Q: The target is a putative polymorphic toxin with an HNH/endonuclease VII fold from Pseudomonas rhodesiae, possibly just one domain: MSGYPARNGAFKRAKLIGNVPRQQHPSKSYKVKIKDQDQYTEGRVYVFELNERKIEIHEHSLGHKKGNLGPHFNTEISIKDKKIPLKNNTDNHSYFKR

The starting binder is an antibody Fv, numbered sequentially along each chain: VH: QVQLVQSGAEVKKPGESVKVSCKASGYTFINYATHWVRQAPGQGLEWMGWIYALVDYTQYNEKFKGRVTITADKSTSTAYMELSSLRSEDTAVYYCARLNKDGSYWGQGTTVTVSS VL: DIQMTQSPSSLSASVGDRVTITCKASQNINNKLAWYQQKPGKAPKLLISSASTLQSGVPSRFSGSGSGTDFTLTISSLQPEDFATYFCQQDYSQEYTFGQGTKVEIK

Backbone model:
Amino acid sequence: MSGYPARNGAFKRAKLIGNVPRQQHPSKSYKVKIKDQDQYTEGRVYVFELNERKIEIHEHSLGHKKGNLGPHFNTEISIKDKKIPLKNNTDNHSYFKR
Amino acid sequence: QVQLVQSGAEVKKPGESVKVSCKASGYTFINYATHWVRQAPGQGLEWMGWIYALVDYTQYNEKFKGRVTITADKSTSTAYMELSSLRSEDTAVYYCARLNKDGSYWGQGTTVTVSS
Amino acid sequence: DIQMTQSPSSLSASVGDRVTITCKASQNINNKLAWYQQKPGKAPKLLISSASTLQSGVPSRFSGSGSGTDFTLTISSLQPEDFATYFCQQDYSQEYTFGQGTKVEIK
């Protein structure tokens, strides 16, 4: 927790993982309900469509009890609708302080 | 301007390997797939595979899987295609390409001749 | 993989003729089809993407139609510079496939 950036700094890192231009706005964003053990919390998904590459940034603003995870973004990269694993040791979680 | 520049022609013997380079310029190399396509004399186009350097992810034509290796060097914006266990039927012009809906960009081609 | 079959394999035509080339996919590829032109000794050039979208700088005499499995490239009035080999190509799947080509020759 100590040393984590504010939300906007974490979002910037989440975009960098997908090599999304700094000033690029999402093509769409929407709220989702996240099942976490025996309850639901609100999350958001930000979608960037860059040619055949799709970047989804999933916001878990309350974290996730099932992994003992604090507030974070997940970055997912898809090529032609196939989700592509990140390189070794790349953590797709970008943590932030609320 | 988008540009793809390939390494020069190669003459090989059966059983050897060849590695062709493709240096990209004029665009953000890691944001696009680099494809490899070959064409034997008098024949059609044959897709070999692609690499997406951002995530170091490849797809291969099953015909070549086991003989072809496609790699990339992000620091030099260069893709490579290595074909092993060469046969005479591998004689062809080998192209690298960026294939998008808004345009296609091709290297000049690299002639590989396999003869005994 | 998805096989792409072109018809005819070759044709002879005169300047001014209407030329039609067909491409059949072995399965539904929606509109994920491109047409390329290739002249001897040169790399292919993209003419049409997404079945019917004409590329910038490509003359309006070229048009593409179709969806699903059956696709057509039409040249409404053949010009001297149009004598070439034409390829269809699917980008529906992760593994791309080209048709075998159609050679358009001077009659």
């Amino acid at each position: 927790m100590s040393g984590y950036p504010a939300r906007n700094g974490a979002f910037k890192r989440a975009k960098l993982i997908g090599n999304v231009p700094r000033q690029q706005h999402p093509s769409k964003s929407y709220k989702v309900k996240i099942k976490d053990q025996d309850q639901y919390t609100e999350g958001r998904v930000y979608v960037f469509e860059l040619n055949e590459r799709k970047i989804e940034i999933h916001e878990h603003s309350l974290g996730h009890k099932k992994g003992n995870l604090g507030p974070h973004f997940n970055t997912e990269i898809s090529i032609k609708d196939k989700k592509i694993p990140l390189k070794n040791n790349t953590d797709n979680h970008s943590y932030f302080k609320r | 301007q988008v540009q793809l520049v390939q390494s020069g022609a190669e003459v090989k013997k059966p059983g050897e390997s060849v590695k062709v380079s493709c240096k990209a310029s004029g665009y953000t190399f890691i944001n696009y797939a680099t494809h490899w396509v070959r064409q034997a004399p008098g024949q059609g186009l044959e897709w070999m595979g692609w690499i997406y350097a951002l995530v170091d992810y490849t797809q291969y034509n099953e015909k070549f899987k086991g003989r072809v290796t496609i790699t990339a060097d992000k620091s030099t914006s260069t893709a490579y295609m290595e074909l092993s266990s060469l046969r005479s039927e591998d004689t062809a012009v080998y192209y690298c390409a960026r294939l998008n809906k808004d345009g296609s960009y091709w290297g000049q081609g690299t002639t590989v001749t396999v003869s005994s | 993989d998805i096989q792409m079959t072109q018809s005819p394999s070759s044709l002879s035509a005169s300047v001014g003729d209407r030329v039609t080339i067909t491409c059949k996919a072995s399965q539904n590829i929606n509109n994920k089809l491109a047409w390329y032109q290739q002249k001897p000794g040169k790399a292919p050039k993209l003419l049409i993407s997404s079945a019917s979208t004409l590329q910038s700088g490509v003359p309006s005499r070229f048009s593409g139609s179709g969806s699903g499995t059956d696709f057509t490239l039409t040249i409404s009035s053949l010009q001297p510079e149009d004598f070439a080999t034409y390829f269809c190509q699917q980008d529906y799947s992760q593994e791309y496939t080209f048709g075998q080509g159609t050679k358009v020759e001077i009659k």

Where do they meet?

A: Mostly on target loops. The heavy chain meets target Asn19, Asn51, Arg53, Ile79, Lys82 and Ile84, while the light chain reaches Glu52, Ile79, Lys80 and Lys82. All structures and binding effects here are computed, not measured. Each candidate is compared with the reference, the best design so far.

Q: Does light Ser93Phe strengthen predicted binding?

A: No, predicted binding weakens. Ser93 only grazes target Lys80, and with phenylalanine the complex cannot be modelled reliably. So marginal a contact does not explain the loss.

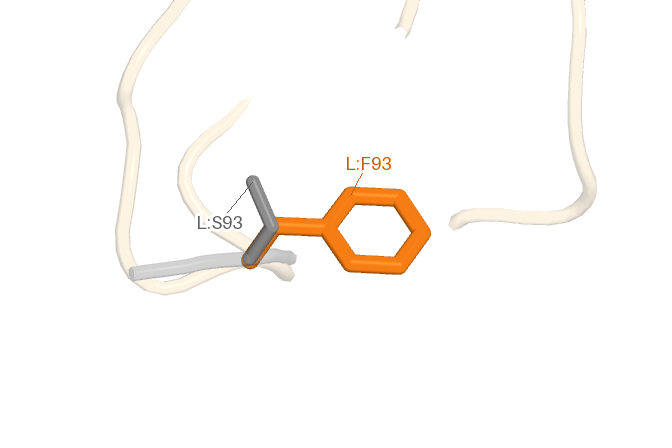
Light Ser93Phe has no target residue near enough to draw; close-ups show old side chains in gray, new ones in orange and target residues in blue. Only one of the repeated predictions is pictured each time, with dashes for its possible hydrogen bonds; the description keeps to bonds found in a majority of the models.

Q: Would the antibody bind better or worse after heavy Asn31Gln?

A: Much worse, the prediction says. Asn31, in CDR-H1, hydrogen-bonds to target Asn19 and Arg53. Glutamine offers the same amide on a longer arm, yet yields no dependable pose, suggesting that reach matters.

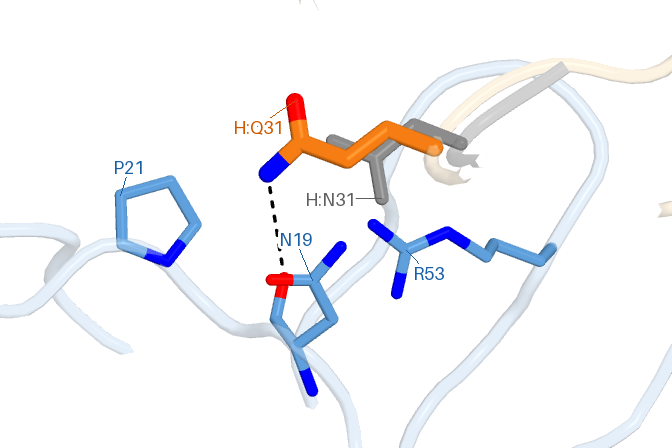
Heavy Asn31Gln with target Asn19, Pro21 and Arg53.

Q: Would you expect heavy Asn31Ser + heavy Leu54Ile + light Tyr96Asp to destabilise the complex?

A: Yes, likely by a lot, and the binding arrangement becomes uncertain. Asn31 and Leu54 both meet target Asn19 and Arg53. Tyr96 hydrogen-bonds to target Glu52, which aspartate might repel. No single mutation can be blamed.

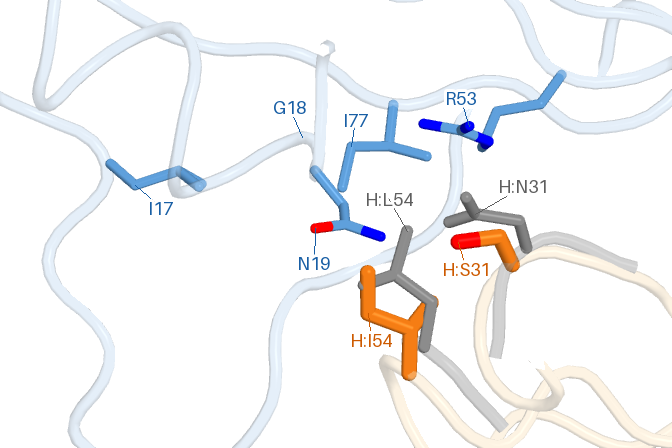
Heavy Leu54Ile and Asn31Ser, overlaid on the reference pose, with target Ile17, Gly18, Asn19, Arg53 and Ile77.

Q: Does heavy Tyr52Phe + Lys101Glu + Asp102Tyr undermine what the reference does well?

A: No, it builds on it, improving predicted binding. Phe52, in CDR-H2, keeps tyrosine's contacts with target Arg53 and Ile79. Positions 101 and 102, in CDR-H3, make no lasting contact before or after. Elsewhere, the heavy Ala33 backbone gains a hydrogen bond to target Glu52, and light Asp91 no longer sits near that like charge. The credit cannot be divided, and all three mutations carry forward.

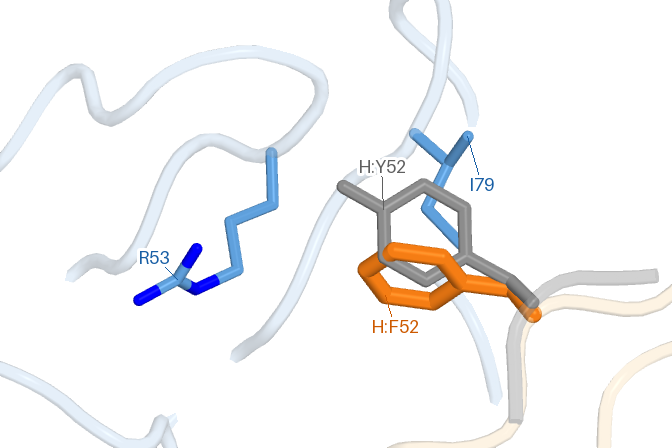
Heavy Tyr52Phe with target Arg53 and Ile79.

Q: Does heavy Asp56Gly + light Tyr92Leu + light Ser93Phe give stronger predicted binding?

A: No, far weaker, with no trustworthy pose. Glycine cannot make Asp56's salt bridge with target Lys87, while both light residues only brush target Lys80. The bridge may matter, but Ser93Phe is already unfavorable alone.

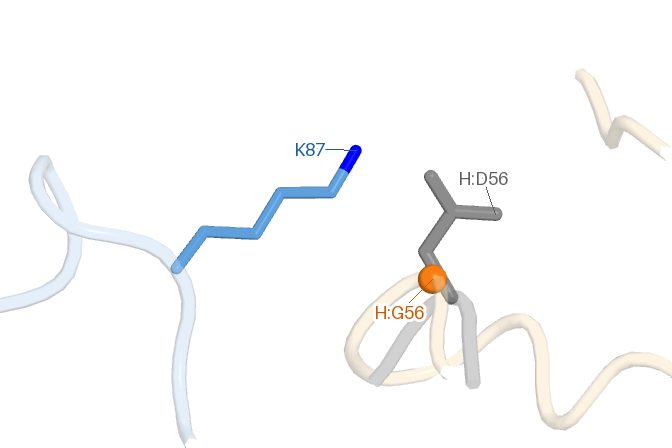
Heavy Asp56Gly with target Lys87.

Q: Better or worse after heavy Phe52Arg?

A: Far worse, apparently, and the model finds no convincing placement. Phe52 lies against target Arg53 and Ile79. Arginine would bring positive charge beside another arginine and probably suit the isoleucine less well than either aromatic ring.

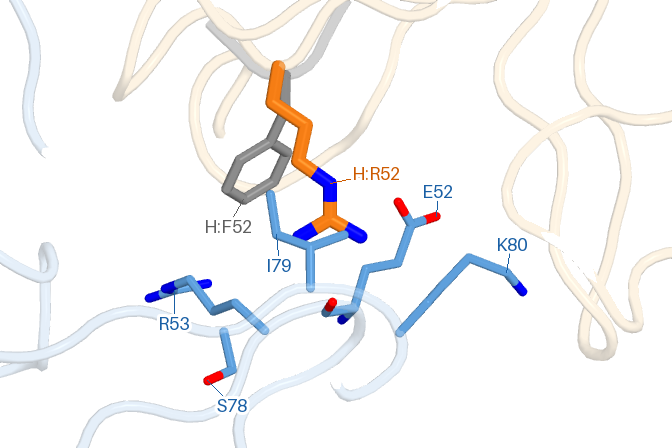
Heavy Phe52Arg, overlaid on the reference pose, with target Glu52, Arg53, Ser78, Ile79 and Lys80.

Q: Would you expect heavy Ile30Val + Tyr57His + Asn100His to destabilise the complex?

A: Yes, severe destabilisation is predicted, and the pose is unresolved. In the reference, Ile30 touches target Asn19, Tyr57 meets Lys82 and Ile84, and Asn100 hydrogen-bonds to Glu52. Changed shapes could disturb any of these.

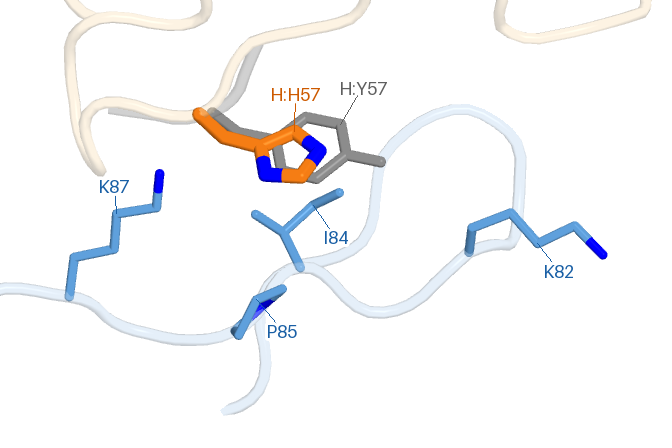
Heavy Tyr57His with target Lys82, Ile84, Pro85 and Lys87.

Q: Does heavy Tyr32Trp undermine the reference's hold?

A: No, it is predicted to strengthen it. Both rings rest against target Asn51 and Glu52, and the broader indole plausibly covers them better. Heavy Phe52 also reaches target Ile77, although some contacts disappear, including heavy Tyr57's hydrogen bond to target Lys82. This becomes the reference.

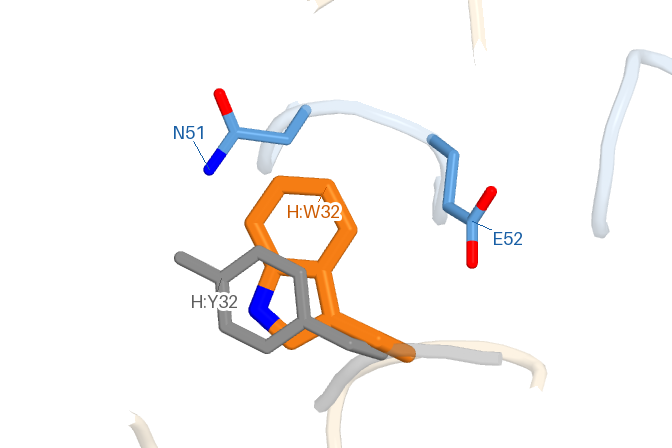
Heavy Tyr32Trp with target Asn51 and Glu52.

Q: Does heavy Leu54Asn + Tyr57Phe + Tyr102Ser tighten predicted binding?

A: No, it loosens. Leu54 sits against target Gly18 and Asn19, whereas asparagine hydrogen-bonds to Asn19 and Arg53. Meanwhile, heavy Asn31 loses its own bond to Asn19. Phe57 keeps target Ile84 but loses Pro85, and Ser102 gives up the contact Tyr102 now makes with target Asn51. The new hydrogen bonds seemingly fail to compensate.

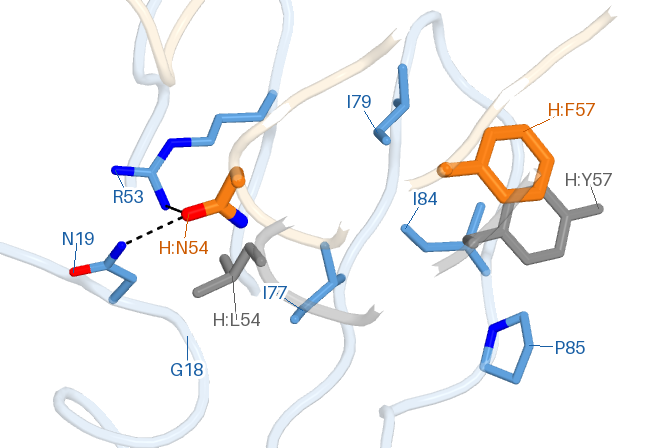
Heavy Leu54Asn and Tyr57Phe with target Gly18, Asn19, Arg53, Ile77, Ile79, Ile84 and Pro85.

Q: Would binding be better or worse after heavy Ala33Thr?

A: Better, by prediction. Alanine offers only a backbone hydrogen bond to target Glu52. Threonine keeps it, adds a side-chain bond and nestles against Glu52 and Ile79. Its hydroxyl and methyl seem well matched to neighboring acidic and hydrophobic residues. The mutation is kept.

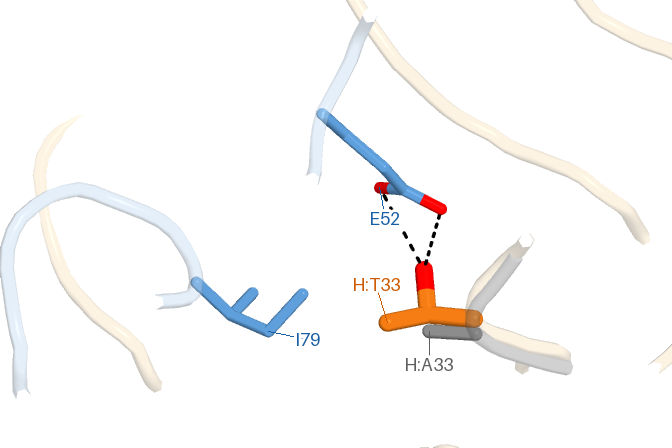
Heavy Ala33Thr with target Glu52 and Ile79.

Q: Would you expect light Tyr96Ser to destabilise the complex?

A: No, stability likely stays about the same. Serine loses the ring's contact with target Lys80, and a backbone hydrogen bond to that lysine passes from light Asp91 to light Ser93. The ring appears dispensable here, but the reference stays unchanged.

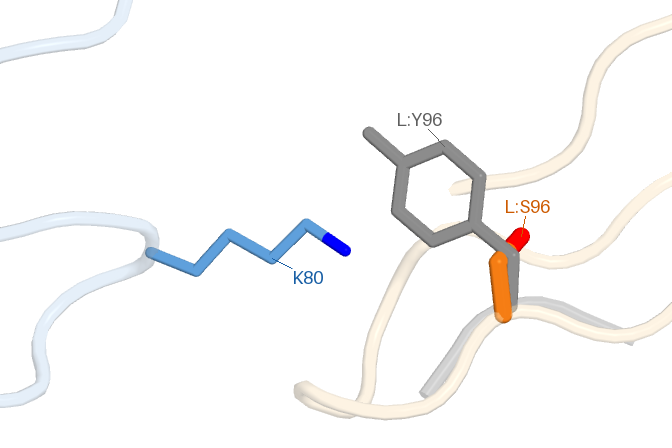
Light Tyr96Ser with target Lys80.

Q: Does heavy Asn31Leu undermine the reference?

A: Yes, predicted binding falls sharply. Leucine touches target Asn19 and Arg53 but cannot reproduce asparagine's hydrogen bond to Asn19. Heavy Thr33 also loses target Ile79. Similar size is apparently not enough.

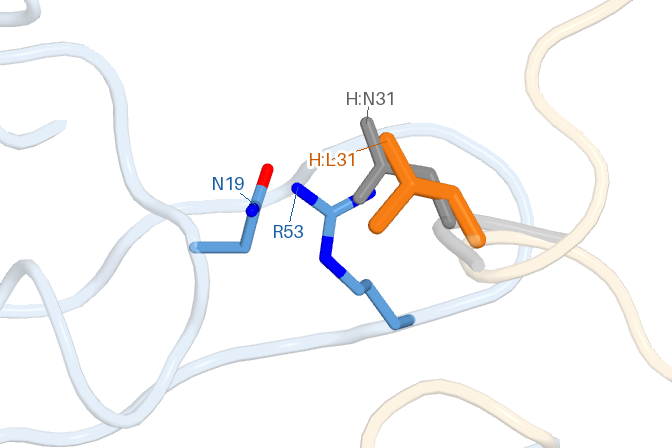
Heavy Asn31Leu with target Asn19 and Arg53.

Q: Does heavy Asn31Trp bring stronger predicted binding?

A: No, weaker. Tryptophan keeps a hydrogen bond to target Asn19 and adds contact with Pro21, perhaps why it costs less than leucine. However, heavy Tyr102 loses a hydrogen bond to the backbone of target Asn51, and light Asp91 loses a salt bridge with target Lys80. The extra bulk may shift the fit.

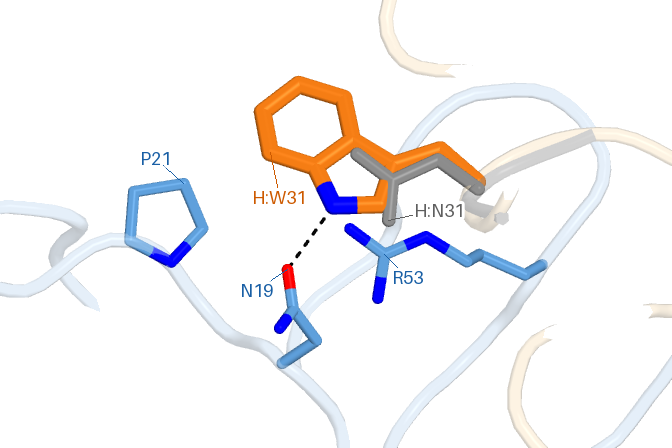
Heavy Asn31Trp with target Asn19, Pro21 and Arg53.

Q: Better or worse after heavy Asn31Gly?

A: Much worse in the model. Glycine's backbone hydrogen-bonds to target Arg53, but asparagine's bond to Asn19 and its side-chain contact with Arg53 are gone. Added flexibility may also loosen the loop.

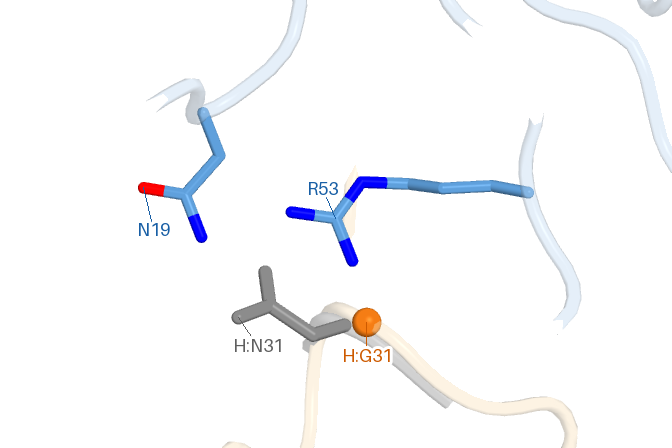
Heavy Asn31Gly with target Asn19 and Arg53.

Q: Would you expect heavy Asn31Pro + Leu54Val + Tyr102Phe to destabilise the complex?

A: Yes, probably severely, and no reliable pose emerges. Proline removes the amide that bonds to target Asn19, valine shortens the side chain lying against Gly18 and Asn19, and phenylalanine lacks the hydroxyl for bonding to Asn51's backbone. Their separate effects are unknown.

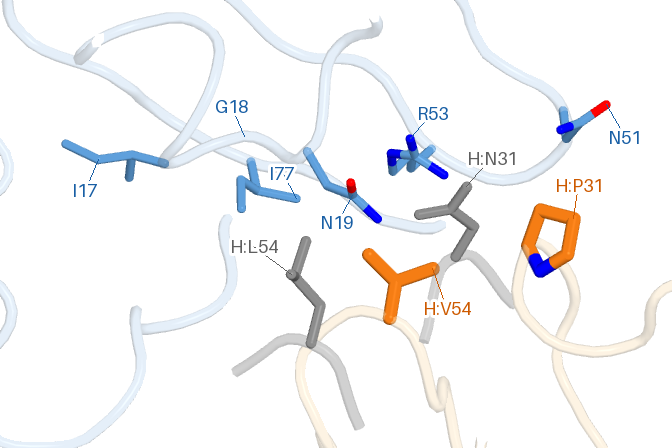
Heavy Leu54Val and Asn31Pro with target Ile17, Gly18, Asn19, Asn51, Arg53 and Ile77.

Q: Which design comes out best overall?

A: The one carrying heavy Tyr32Trp + Ala33Thr + Tyr52Phe + Lys101Glu + Asp102Tyr, with a confidently modelled interface and far better predicted binding than the start: VH: QVQLVQSGAEVKKPGESVKVSCKASGYTFINWTTHWVRQAPGQGLEWMGWIFALVDYTQYNEKFKGRVTITADKSTSTAYMELSSLRSEDTAVYYCARLNEYGSYWGQGTTVTVSS VL: DIQMTQSPSSLSASVGDRVTITCKASQNINNKLAWYQQKPGKAPKLLISSASTLQSGVPSRFSGSGSGTDFTLTISSLQPEDFATYFCQQDYSQEYTFGQGTKVEIK

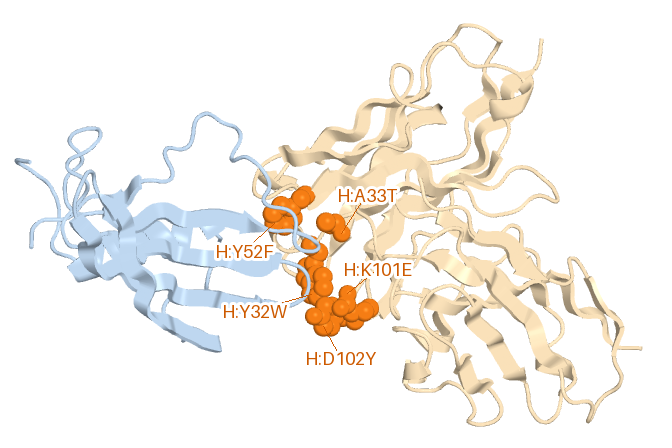
The final complex, with the target pale blue, the binder pale orange and side chains that differ from the start as orange spheres.

Q: What does this target want from a binder?

A: The predictions favor asparagine at heavy 31, bonded to target Asn19 and lying against Arg53. They favor a broad ring at heavy 32 over target Asn51 and Glu52, and threonine at heavy 33, serving both Glu52 and Ile79. Heavy 52 suits an uncharged aromatic beside target Arg53, Ile77, Ile79 and Ile84.

Heavy Leu54, Tyr57 and Tyr102 add contacts with target Asn19, Ile84 and Asn51 respectively, though none is tested alone. Light Asp91 pairs with target Lys80, while light 96 tolerates serine.

The predictions argue against arginine at heavy 52, phenylalanine at light 93, and every replacement tried for heavy Asn31, even the closely related glutamine.